Target, a 16S rRNA (guanine966-N2)-methyltransferase from Actinopolyspora: MTRIVAGTAGGRRIEVPQRGTRPVTERVREALFSALEAMTELSGTRVLDLFAGSGGFGFEALSRGAEHATFVESDRRAAGVLRRNAETLGFRSIGIEQSPVRSVLTRSPGEPYDLVFADPPFAMDSAELDECWQALVRNDWLNRDGLVIVERFWNSPAPVWPAGIEELRNKRYGDAAVYWAERVPPE

Starting design, a 67-residue minibinder: GAEEILRALARIADDLRELIRVLRRRESSGRSSPAEDALLDLAERAFDAVIDEIEEVKREDRERRRR

All structures and binding changes described here were predicted by computation, and none was observed in an experiment.

## Trial 1: D52E

With D52E, the predicted interface was far worse than that of the starting design, the current lead. D52, on the binder's second helix, had formed salt bridges with R169 and K171 on a strand of the target and had also rested against K171. The variant could not be placed on the target with confidence, so its contacts were unknown. Glutamate keeps the negative charge but is one methylene longer, which suggested that the exact reach of the carboxylate mattered. The change was discarded.

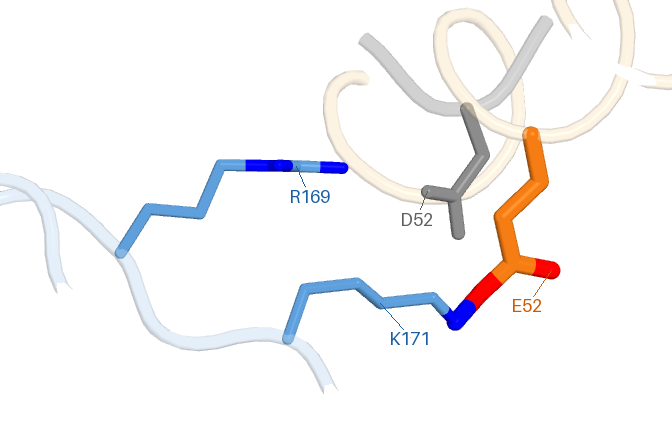
D52E beside target residues R169 and K171, with the old side chain in gray, the new one in orange and the target's residues in blue. In every panel, a dashed line is a polar contact in that particular model; a bond that most other predictions lack is treated as absent in the text.

## Trial 2: R17H, D48S, I51L and D52S

Upon the changes R17H, D48S, I51L and D52S, the complex was predicted to form far less readily. R17, on the binder's first helix, had paired with target E182, leaned on L168 and hydrogen-bonded to the backbone of M39. On the second helix, D48 and D52 had both formed salt bridges with target R169, while I51 lay against that residue, A35 and M39. No reliable arrangement emerged for the variant. Removing three charged side chains at once was a plausible cause, but no single change could be blamed, and none was kept.

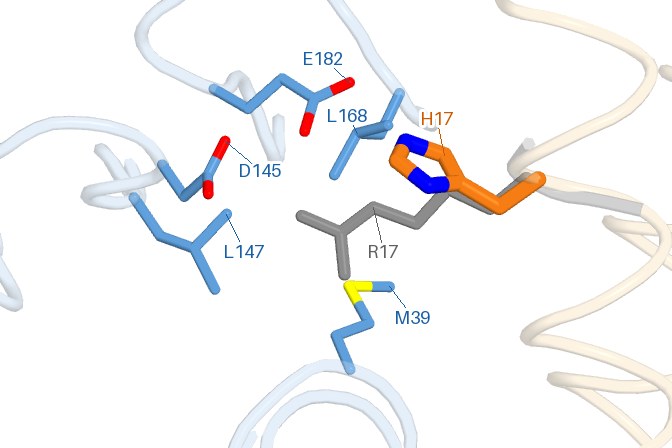
R17H, with the variant laid onto the earlier design's pose, near target residues M39, D145, L147, L168 and E182.

## Trial 3: K58Y and R62I

Carrying K58Y and R62I, the modelled complex appeared about as stable as that of the current lead. Toward the end of the binder's second helix, K58 had formed a salt bridge with target E37 and a hydrogen bond to the backbone of S34. Binder R62 had paired with target E30, although it also lay near the like charge of target R64.

Both salt bridges disappeared. The new tyrosine lay against target E30 and S34, the isoleucine only grazed E30, and a few contacts shifted elsewhere. Aromatic packing and relief from charge repulsion may have offset the losses. With no predicted advantage, the pair was not carried forward.

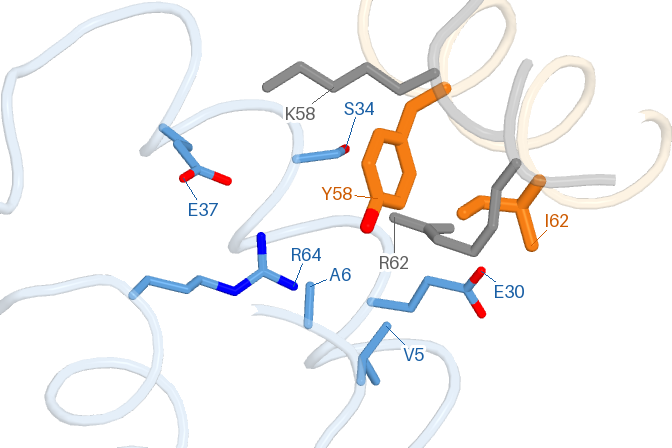
K58Y and R62I with target residues V5, A6, E30, S34, E37 and R64.

## Trial 4: E55K

The prediction for E55K was that binding deteriorated sharply. E55, on the binder's second helix, had formed salt bridges with target R169 and K171, hydrogen-bonded to Y173, and fitted against that ring, A31 and A35. The lysine variant had no dependable placement. Reversing the charge probably turned attraction to two basic residues into repulsion, and it also removed the hydrogen-bond acceptor for the tyrosine. E55 was retained.

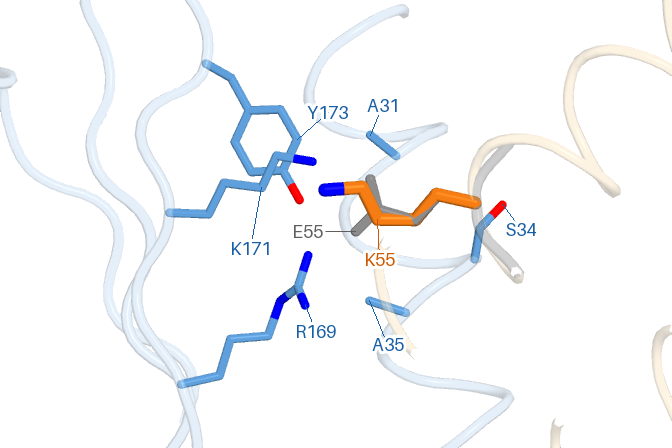
E55K, with the variant laid onto the earlier design's pose, among target residues A31, S34, A35, R169, K171 and Y173.

## Trial 5: A10K

The model estimated that A10K boosted binding greatly. A10, on the binder's first helix, had made no lasting contact with the target, whereas the longer lysine reached A38 on a target helix. The methylene groups of lysine can cover a small nonpolar surface while leaving the charged tip in water. The positive charge may also have suited nearby target E37, although no salt bridge was seen. One added contact did not fully explain so large an effect. The variant became the current lead.

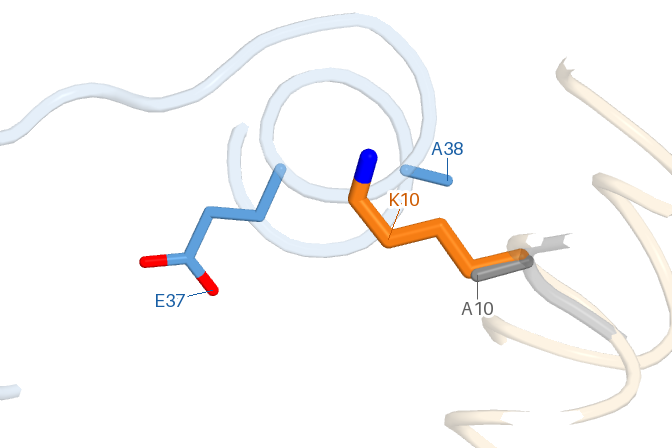
A10K beside target residues E37 and A38.

## Trial 6: D52L

D52L amounted to a large loss in predicted binding. In the current lead, binder D52 still formed salt bridges with target R169 and K171, and with leucine in its place the complex could not be modelled convincingly. Leucine branches at the same carbon as aspartate but offers no charge to those basic neighbors. Taken with D52E, this suggested that the position needed both a negative charge and a short side chain. The aspartate stayed.

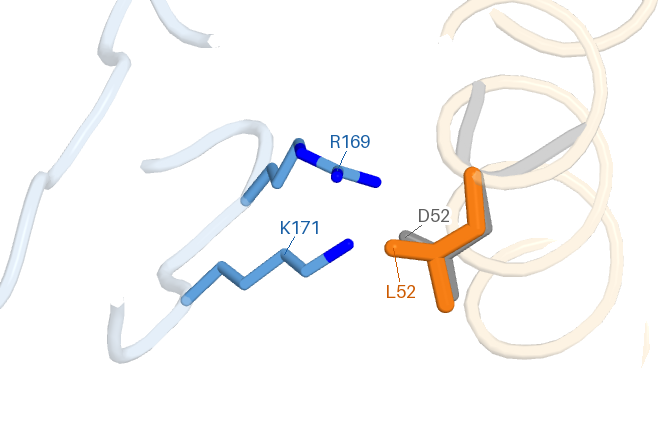
D52L, with the variant laid onto the earlier design's pose, next to target residues R169 and K171.

## Trial 7: E55W and R66N

With E55W and R66N, the predicted interface was far worse than that of the current lead. R66, near the binder's C-terminus, had no persistent partner on the target, while binder E55 engaged target R169, K171 and Y173. The variant's position on the target was uncertain. Tryptophan is bulky and cannot form salt bridges, so the loss of the carboxylate was the likelier cause, in keeping with E55K. A contribution from R66N could not be excluded, and both changes were dropped.

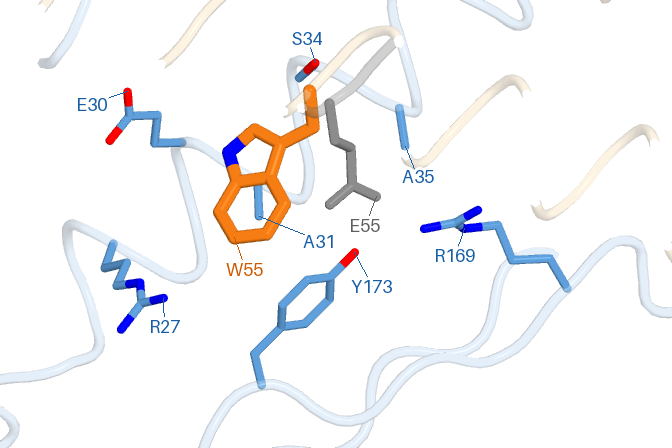
E55W among target residues R27, E30, A31, S34, A35, R169 and Y173.

## Trial 8: S28R and D48S

Upon the changes S28R and D48S, the complex was predicted to form more readily. At the end of the binder's first helix, S28 had hydrogen-bonded to target E187, and the arginine instead formed a salt bridge with E166. On the second helix, D48 had held target R169 through a salt bridge and a hydrogen bond involving the backbone, whereas the serine simply rested against it. Binder D52 also settled back against target K171.

The new ion pair may have outweighed the lost one, particularly since binder D52 and E55 still served target R169. The separate effects of the two changes were unknown, and both were carried forward in the current lead.

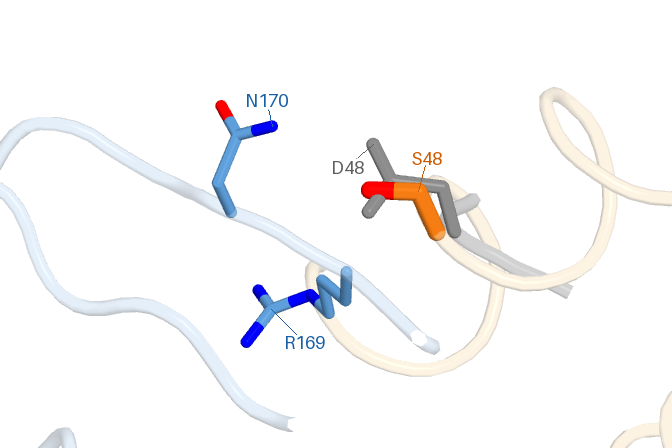
D48S beside target residues R169 and N170.

## Trial 9: R24Q

Carrying R24Q, the modelled complex appeared less stable than that of the current lead. R24, on the binder's first helix, had formed a salt bridge with target E166 and a hydrogen bond to the backbone of E167. Glutamine touched E166 but kept neither interaction, and a new contact between binder R28 and target V184 did not make up the difference. This acidic strand seemed to favor the length and positive charge of arginine, so R24 was retained.

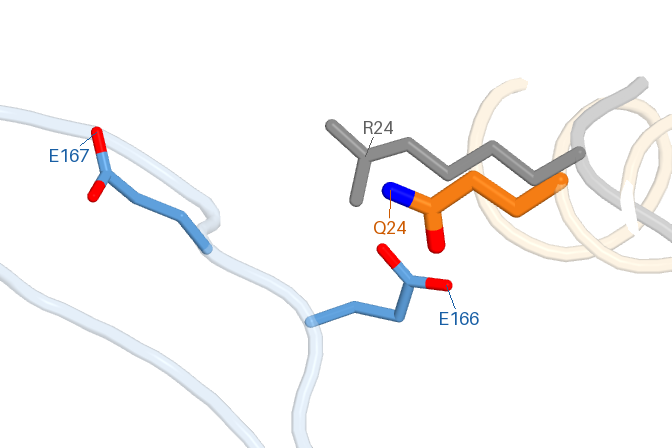
R24Q beside target residues E166 and E167.

## Trial 10: R17Y, R24E, R28K and F47P

The prediction for R17Y, R24E, R28K and F47P together was that binding deteriorated severely. The three binder arginines had paired with target acids, R17 with E182 and the other two with E166, while F47 on the second helix covered target M39 and L168. No trustworthy complex was obtained. R24E would have set a negative charge against an acid, and proline, which lacks an amide hydrogen, could have distorted the helix as well as removing the aromatic ring. These effects could not be separated, and the set was rejected.

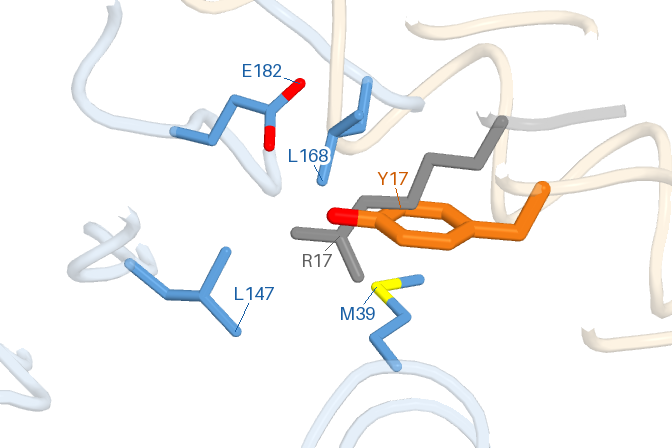
R17Y, with the variant laid onto the earlier design's pose, near target residues M39, L147, L168 and E182.

## Trial 11: R28M, F47Y, I51E and I54M

The model estimated that R28M, F47Y, I51E and I54M together diminished binding greatly. Binder R28 had paired with target E166. F47, I51 and I54 had formed a nonpolar stripe along the second helix, covering target A35, A38, M39 and L168 between them. The variant found no well-defined position. Burying a glutamate and a tyrosine hydroxyl on that surface may have been costly, and methionine could not replace the salt bridge, but no change was tested alone. The current lead stood.

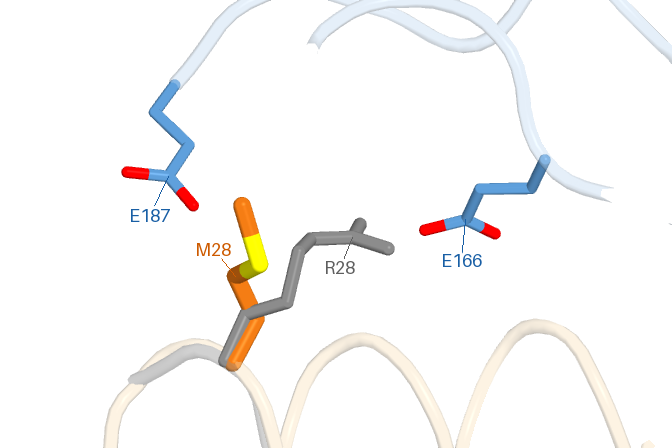
R28M, with the variant laid onto the earlier design's pose, near target residues E166 and E187.

## Trial 12: D15G, R17H, R24Q and D52S

The combination of D15G, R17H, R24Q and D52S was a large loss for predicted binding. Binder D15 had no regular target contact, though glycine tends to destabilize a helix. The other changes removed the charges that had paired with target E182, E166, R169 and K171, and the resulting complex was too uncertain to interpret. R24Q had already lowered predicted binding alone, and further losses on both helices probably compounded it. None was kept.

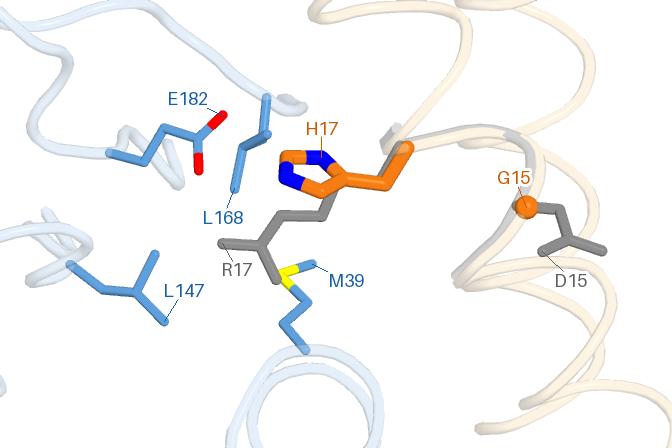
R17H and D15G, with the variant laid onto the earlier design's pose, and target residues M39, L147, L168 and E182.

## Trial 13: R17H

With R17H alone, the predicted interface was worse than that of the current lead. The histidine on the binder's first helix kept the contact with target L168, and it lay against E182 and hydrogen-bonded to it. However, the arginine's salt bridge with E182 and its hydrogen bond to the backbone of target M39 were gone. A shorter, mostly neutral ring appeared to be only a partial substitute, and the change was not adopted on its own.

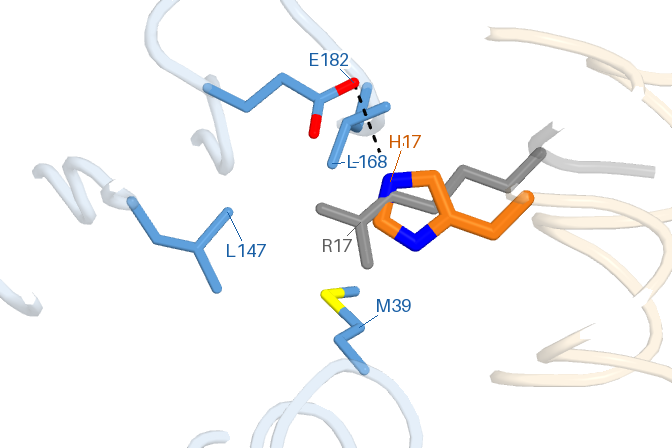
R17H among target residues M39, L147, L168 and E182.

## Trial 14: R17H, S29Q, E44L and I51L

Upon the changes R17H, S29Q, E44L and I51L, the complex was predicted to form more readily. Binder H17 made the same contacts as in the previous trial, and position 29 had no stable target contact before or after. On the second helix, E44 had lacked a partner, but leucine there reached target L168. L51 touched target A35, M39 and R169 just as isoleucine had. Binder R21 and R24 also gained packing against target D145 and E166, respectively.

Because R17H alone had been unfavorable, the gain presumably depended on the accompanying changes. The new nonpolar contact at L44 was a plausible contributor, but it was not isolated. All four changes entered the current lead.

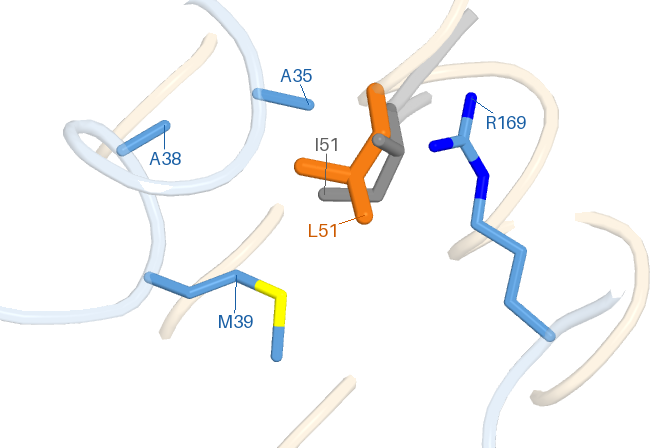
I51L among target residues A35, A38, M39 and R169.

## Trial 15: R24Q and D52S

Carrying R24Q and D52S, the modelled complex appeared far less stable than that of the current lead. Binder R24 had engaged target E166 and the backbone of E167, and binder D52 had bridged target R169 and K171. The variant could not be positioned reliably. R24Q alone had caused a smaller setback in an earlier design, so losing charged anchors on both helices probably explained the larger one here. Both changes were discarded.

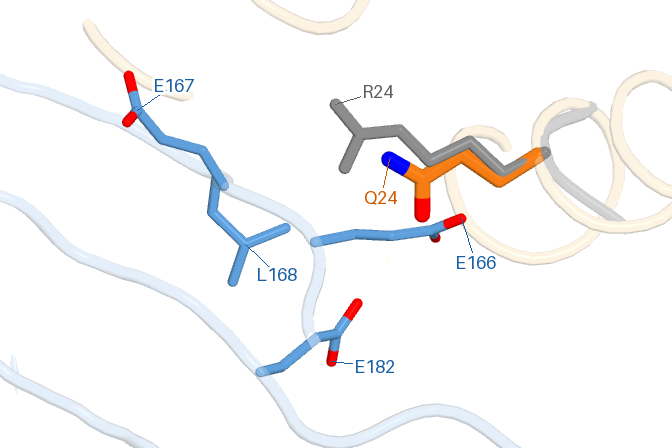
R24Q, with the variant laid onto the earlier design's pose, near target residues E166, E167, L168 and E182.

## The final design

The best design came from trial 14 and carried A10K, R17H, S28R, S29Q, E44L, D48S and I51L. Its interface was modelled with confidence, and it was predicted to bind far better than the starting design.

Final sequence: GAEEILRALKRIADDLHELIRVLRRRERQGRSSPAEDALLDLALRAFSAVLDEIEEVKREDRERRRR

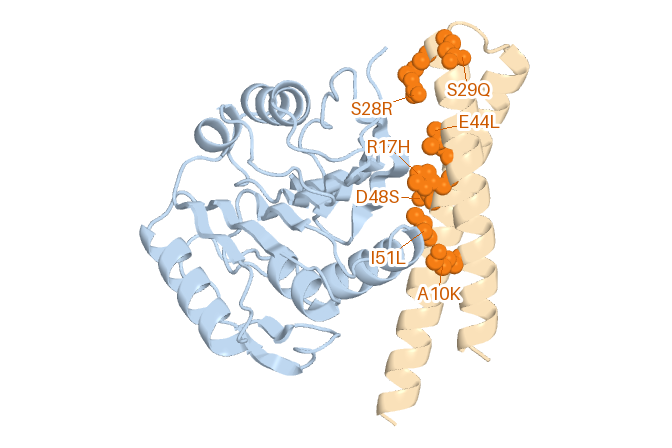
The whole final complex, with the target in pale blue, the binder in pale orange and the side chains that differ from the start as orange spheres.

## What the predictions favored

The predictions favored complementary charges at two parts of the target. Its basic R169 and K171 called for a short aspartate at binder position 52 and a glutamate at 55, which also bonded to target Y173. Its acidic D145, E166 and E182 were met by binder R21, R24 and R28, of which R24 had the most direct support. Arginine outperformed histidine at binder position 17 when the two were compared alone, although the final design accommodated histidine.

Across target A35, A38, M39 and L168, the favored designs placed nonpolar surface: the stem of binder K10, together with L44, F47, I54 and either leucine or isoleucine at 51. The binder's salt bridges at 48, 58 and 62 appeared more replaceable, at least within the combinations tried.

The changes to avoid, by these predictions, were lengthening or neutralizing binder D52, reversing the charge of E55 and removing the charge of R24. Bulk at 55, proline at 47 and an acid at 51 were also suspect, though each was tried only alongside other changes.